Engineer: This site mixes greasy side chains with acidic and basic ones, so a binder has to cover nonpolar surface without stranding charges. The target is the [ribosomal protein bS18]-alanine N-acetyltransferase from Enterococcus.

Target sequence: MKITSKHFFETTALATELHQVAENSYTYGSPWTVDQFIADIRNEQSEYLILEKAHIAGFLGYHQFLDEMEIFNLVVHTDEKHQGLGATLLKELFRVAEEDQMSQILLEVRVSNFSAQNLYLSHGFEIIARRKNYYQAPVEDALIMIKKVRPTLVK

Starting minibinder: QRIPLFFERYSPEETEEKFKEEVRAMIALGLLDEEGVEEFRERFERVMSDYLGGDYDFDFDYDFL

Predicted complex (target, then binder):
């Protein structure tokens, strides 16, 4: 089992596989089309932590801009759930955040997704806001969560 | 003092352009609504003010969105 980046994959092949993992793992299917994954993989601000076994067992997609990261996808393959792989991906993101001197990590999560919320709460994220009708298909509020990674020493 | 590695690579002008690119990308992916754009802009301005030593005013033209 190893964690790799988007740079070791052909873009269309990666996007297709990430979409398939997301489609089968999220309650309401993939939030992005294959074309949207292709576009995000090509974005210079995006990075991916890809957990490989025989196939992609899970992934974490995020953007990094200025001193902050934002998680857009944290997905564990349906057959690989309940093995702590979500936590493994988060811990690797925290290592990257420390190495890159990030201040904070942000994310959005459906108010009904208690499993993801509990994972984030147990790893130092806190709820800072609720956004009405943030999600579509179906319409649902999001919770905005933040983890402070490195305190600034300016003060 | 800690300065994000981002500022070692990019000028303030380049950083403004990358912010605009990021906003467009996030909107295209359905990741920002109107409130989200405003909150992201506010965070951006705070970081830029801290980096530049205060009084940063970002003329963000929403018409290109």

Analyst: All structures and binding effects here are computational predictions, with no experimental measurement behind them.

Engineer: The first trial is E8R/D50E. Is it predicted to be better, worse or a tie?

Analyst: Worse. Neither binder position, in helices 1 and 3, starts with a steady contact, and R8 only grazes target Q101. Binder T15 loses target L66 while other contacts form, leaving no clear cause. The start remains the working design.

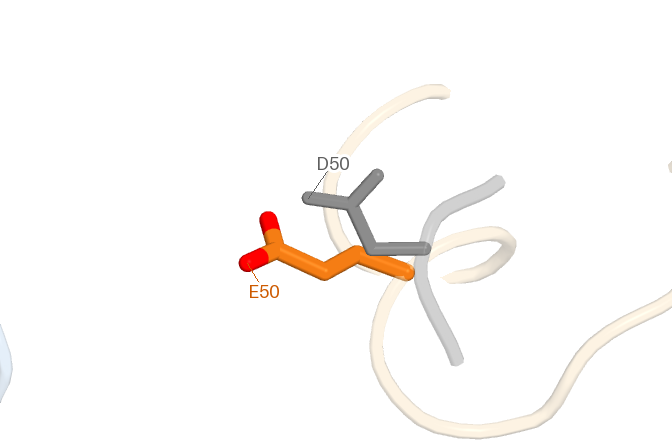
D50E has no target residue near enough to draw; close-ups show old side chains in gray, new ones in orange and target residues in blue. The close-ups each come from a single predicted structure, whose polar contacts are dashed; the text goes by what most predictions agree on, which may be fewer bonds.

Engineer: Would E22G/M26A impair predicted recognition of the target?

Analyst: Yes, severely, and no reliable pose emerges. In the working design's helix 2, E22 hydrogen-bonds to target H63 and M26 rests against target F72. Trimming both probably removes that support, and glycine may also loosen the helix.

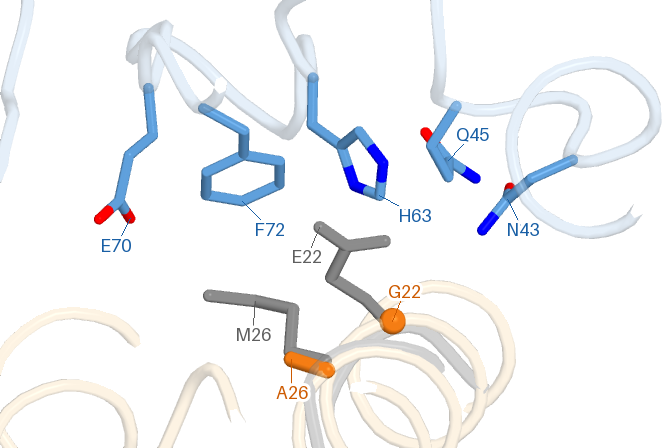
E22G/M26A is laid onto the earlier pose, near target Q45, H63 and F72.

Engineer: Is L31K predicted to bind more strongly?

Analyst: Yes, it appears to. This loop leucine lies against target W32 and F72, with a backbone hydrogen bond to Y134. Lysine gives up W32, keeps the rest and adds a salt bridge to target E108. Its hydrocarbon stem and charged tip plausibly suit an aromatic ring with an acid nearby. L31K joins the working design.

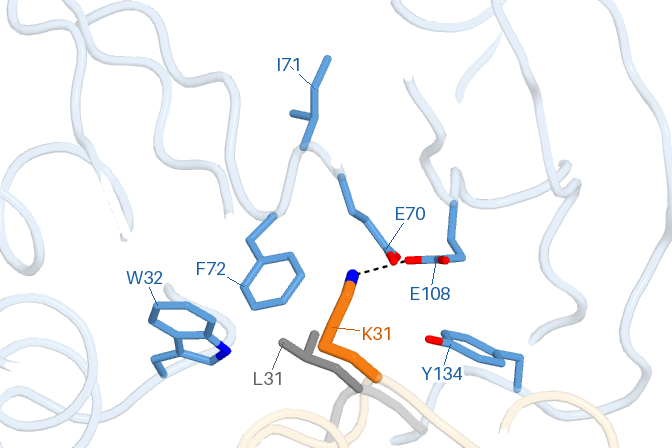
L31K is shown with target W32, F72, E108 and Y134.

Engineer: Does E22Y make a tighter or looser binder in the predictions?

Analyst: Much looser, with no dependable pose. Glutamate fits against target Q45 and H63, and an aromatic ring may be a poor substitute there, though the new contacts cannot be read.

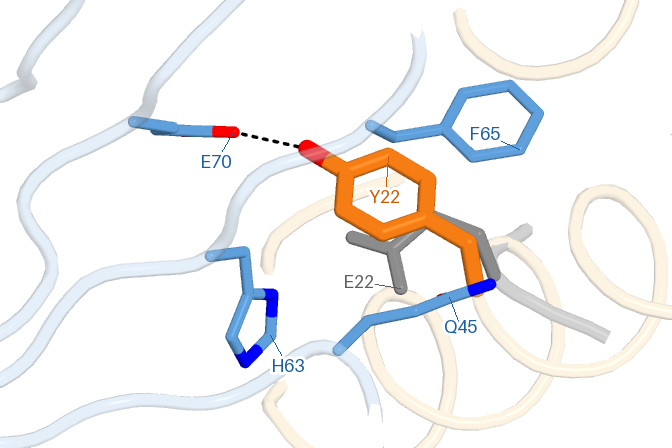
E22Y is shown with target Q45, H63, F65 and E70.

Engineer: Is G36Q/E39W a predicted improvement?

Analyst: No, a large step backward, and the binder's placement is uncertain. In helix 3, G36 skims target R131 and E39 forms a salt bridge with it. Losing the charge or adding bulk could be responsible.

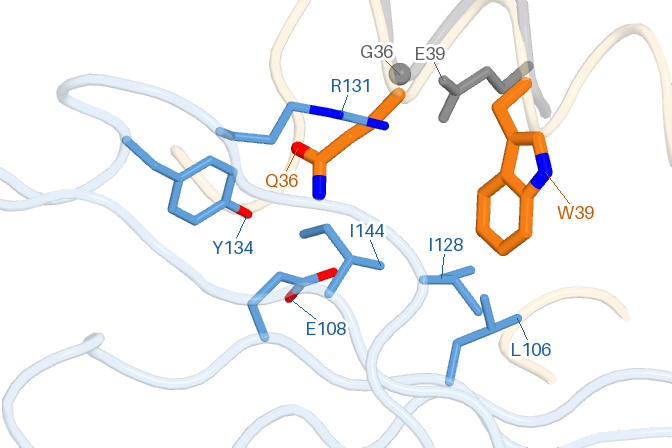
G36Q/E39W is laid onto the earlier pose, near target E108, R131 and Y134.

Engineer: How would you tag the prediction for Y10R/E35S?

Analyst: Worse. Loop residue Y10 has no steady partner, whereas R10 pairs with target E68. In helix 3, shortening E35 to serine removes its packing on target R131. The pose also changes, so the new salt bridge is no simple addition to the old interface.

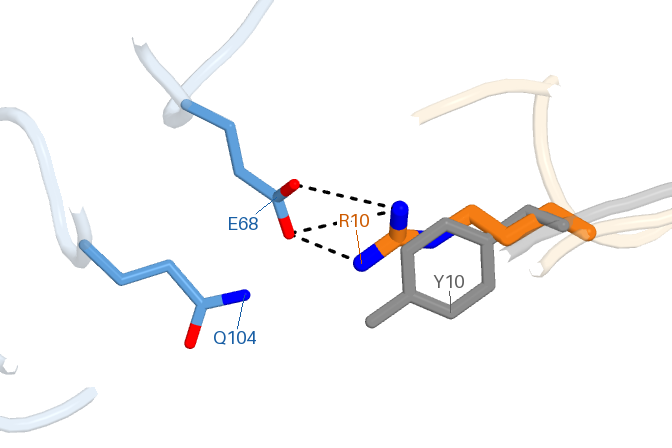
Y10R is shown with target E68 and Q104, with the old binder laid onto the new pose.

Engineer: Would F6P/K20I harm recognition in the model?

Analyst: Yes, badly, and no trustworthy pose results. Binder F6 touches target L66, while K20 in helix 2 has no lasting contact. Proline could disturb helix 1 and remove that packing, but the changes are not separated.

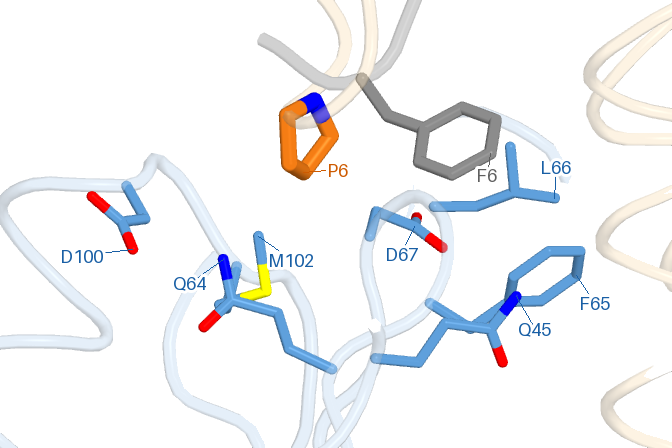
F6P is shown with target Q45, F65, L66 and D67.

Engineer: Is F6M/A25L expected to bind more strongly?

Analyst: Yes, more strongly. Where F6 meets target L66, flexible methionine also reaches Q45 and F65. In helix 2, A25 only brushes target N43, while leucine packs against it and target A39. Fuller surface coverage may explain the gain, though neither change can claim it alone. Both are carried forward.

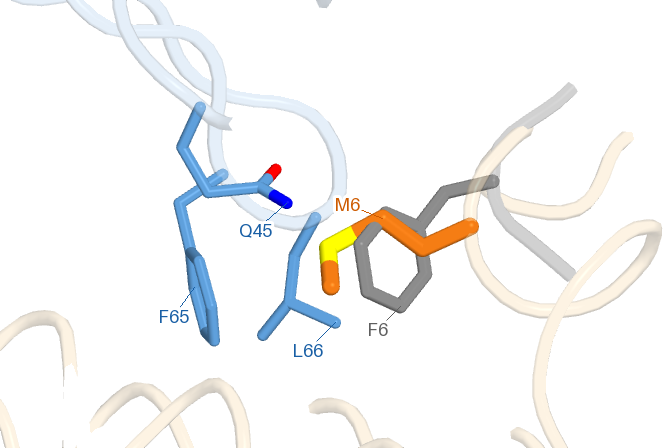
F6M is shown with target Q45, F65 and L66.

Engineer: Is F19Y/E22K modelled as tighter or looser?

Analyst: Far looser. In helix 2, Y19 keeps phenylalanine's contact with target F65. K22 still hydrogen-bonds to target H63 but no longer packs on it, and binder D33 loses its salt bridge to target R131. Reversing the charge near target E70 might look attractive, yet the pair fares poorly; the added hydroxyl could also contribute.

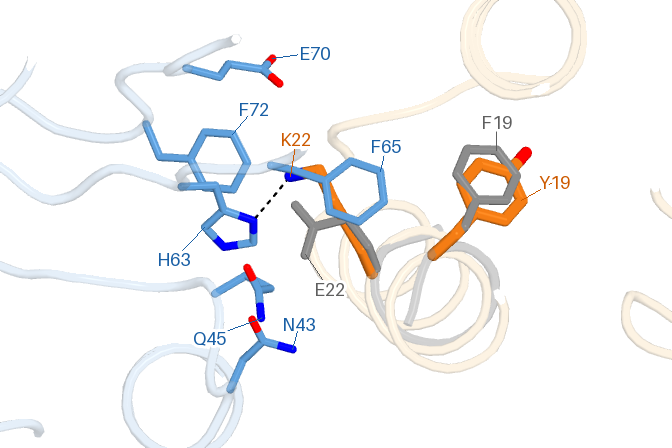
F19Y/E22K is shown with target H63, F65 and E70.

Engineer: Does D50E alone improve predicted binding?

Analyst: No, it's on par, so aspartate stays. Neither acid holds a steady target contact. That hints that E8R caused the first trial's setback, although the working design has since changed.

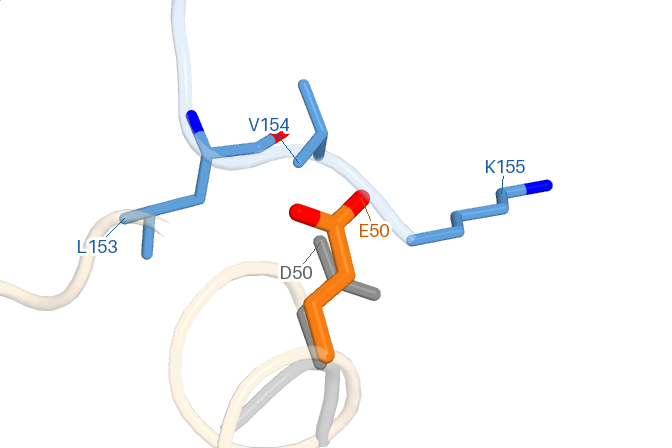
D50E is shown with target L153, V154 and K155.

Engineer: Is Q1H/V47A better, worse or a tie by prediction?

Analyst: Better. The binder's first residue goes from no steady contact to grazing target V154. In helix 3, valine's packing on target L66 dwindles to alanine's light touch on L66 and D67. Meanwhile binder P4 gains target D67, and E22 gains target Q45. A smaller side chain may let the binder settle, but H1 could matter too. Both enter the working design.

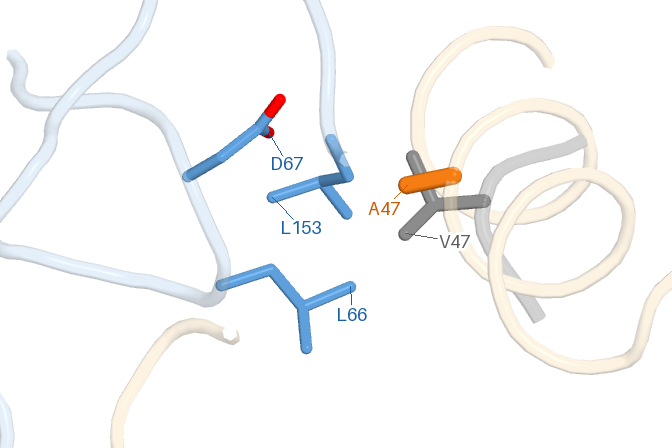
V47A is shown with target L66, D67 and L153.

Engineer: Would E22Y/D50E impair computed recognition?

Analyst: Yes. Tyrosine here keeps glutamate's contacts with target Q45, H63 and F65, including the H63 hydrogen bond, while E50 loses a faint touch on target K155. Binder M6 slips off target Q45 and L66. Given the earlier single changes, tyrosine is the likelier cause, perhaps by shifting its neighbors.

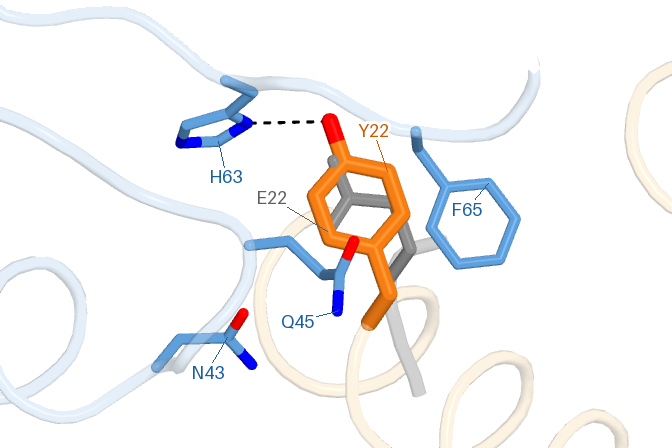
E22Y is shown with target N43, Q45, H63 and F65.

Engineer: Is E21A/A47V predicted to bind more strongly?

Analyst: No, it appears far weaker. Position 21 in helix 2 has no steady contact either way. Valine regains target L66, but binder P4, M6 and K18 lose target D67, Q45 and F65, respectively. This fits a preference for a small residue at 47, though E21A may share the blame.

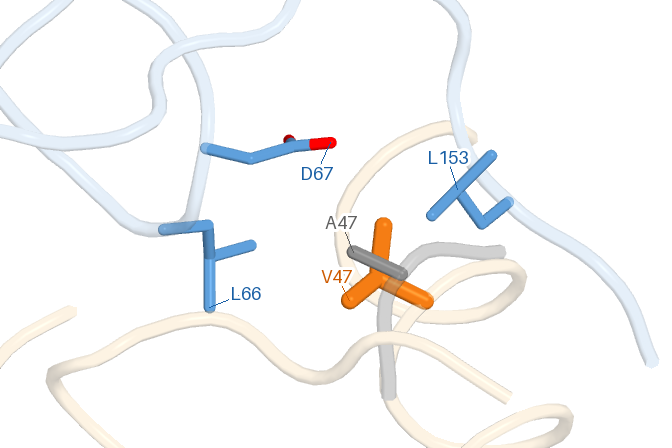
A47V is shown with target L66, D67 and L153.

Engineer: Should we expect F19M/K31N to be tighter or looser?

Analyst: Much looser, by prediction. M19 still meets target F65. N31 keeps target F72 and Y134 and adds packing and a hydrogen bond with W32, but forfeits the E108 salt bridge. Binder P4 and F7 also leave target L66. The missing charge is a plausible cause, as is losing the ring at 19.

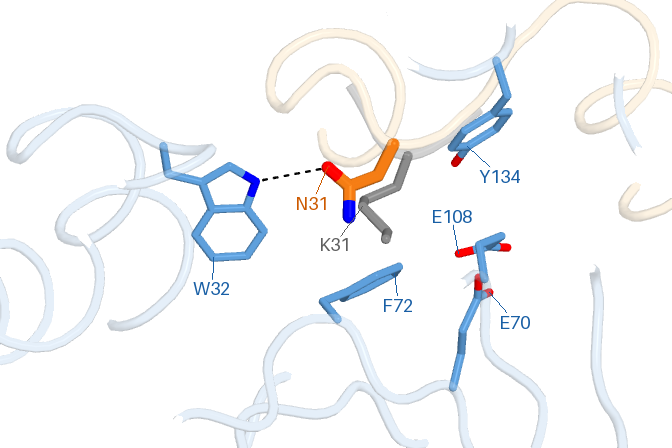
K31N is shown with target W32, F72, E108 and Y134.

Engineer: Is T15I an improvement in predicted binding?

Analyst: No, it's level, and threonine stays. In helix 2, T15 skims target F65 and L66, whereas isoleucine packs on F65. Binder M6 loses target Q45 and binder R43 stops packing on target E68, so gains and losses may cancel.

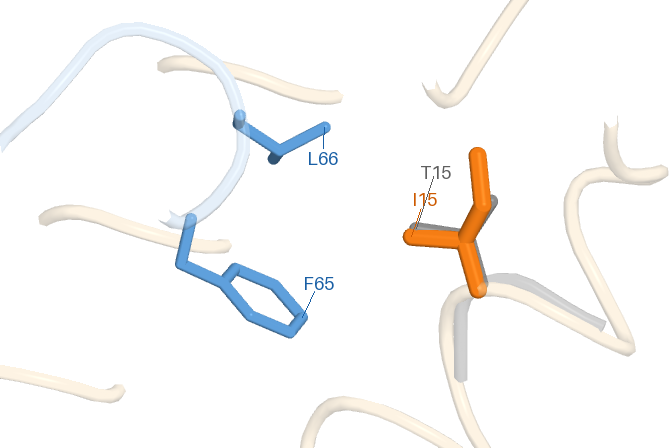
T15I is shown with target F65 and L66.

Engineer: Which tag does the prediction give A28E?

Analyst: A tie, so alanine stays. Both versions of this helix 2 residue hydrogen-bond to target Q36 through the backbone, which probably makes the side chain less important. Binder R2 and P4 lose some packing without an evident penalty.

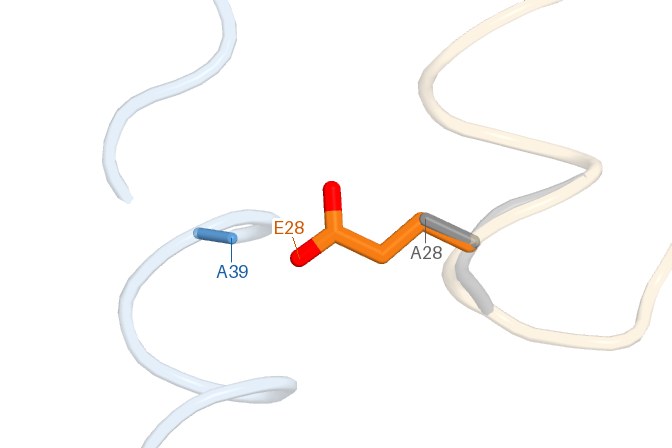
A28E is shown with target A39.

Engineer: Which design is best overall?

Analyst: The one carrying Q1H/F6M/A25L/L31K/V47A. It is predicted to bind far better than the start, with a confidently modelled interface.

Final sequence: HRIPLMFERYSPEETEEKFKEEVRLMIALGKLDEEGVEEFRERFERAMSDYLGGDYDFDFDYDFL

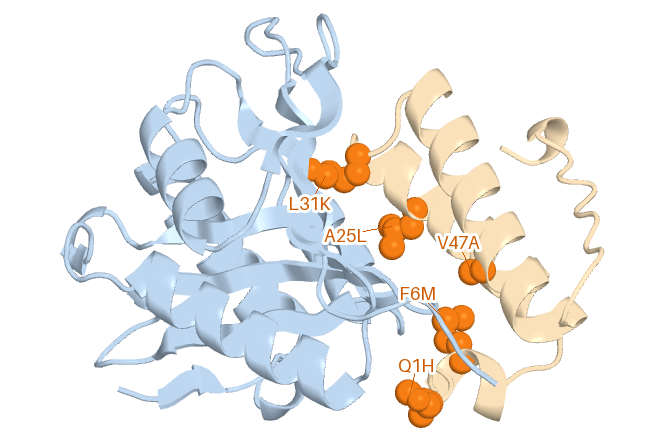
The final complex shows the target in pale blue, the binder in pale orange and the side chains that differ from the start as orange spheres.

Engineer: What does this target want from a binder?

Analyst: The predictions favor nonpolar cover over target F65 and L66, supplied by binder P4, M6, F7, F19, F40 and F44, and around target W32 and F72, supplied by M26 and L29. They favor lysine at binder 31, reaching target E108, and glutamate at 22, against target H63. Binder D33, E35 and E39 offer acids to target R131, while binder K18 and R43 pair with target E44 and E68. Methionine at 6 with leucine at 25, and histidine at 1 with alanine at 47, are supported only as pairs.

The predictions argue against tyrosine at 22 and, less directly because other changes came along, against glycine or lysine there, proline at 6, asparagine at 31 and removing the acids facing target R131. An extra contact is not enough by itself, since a local gain often comes with losses elsewhere.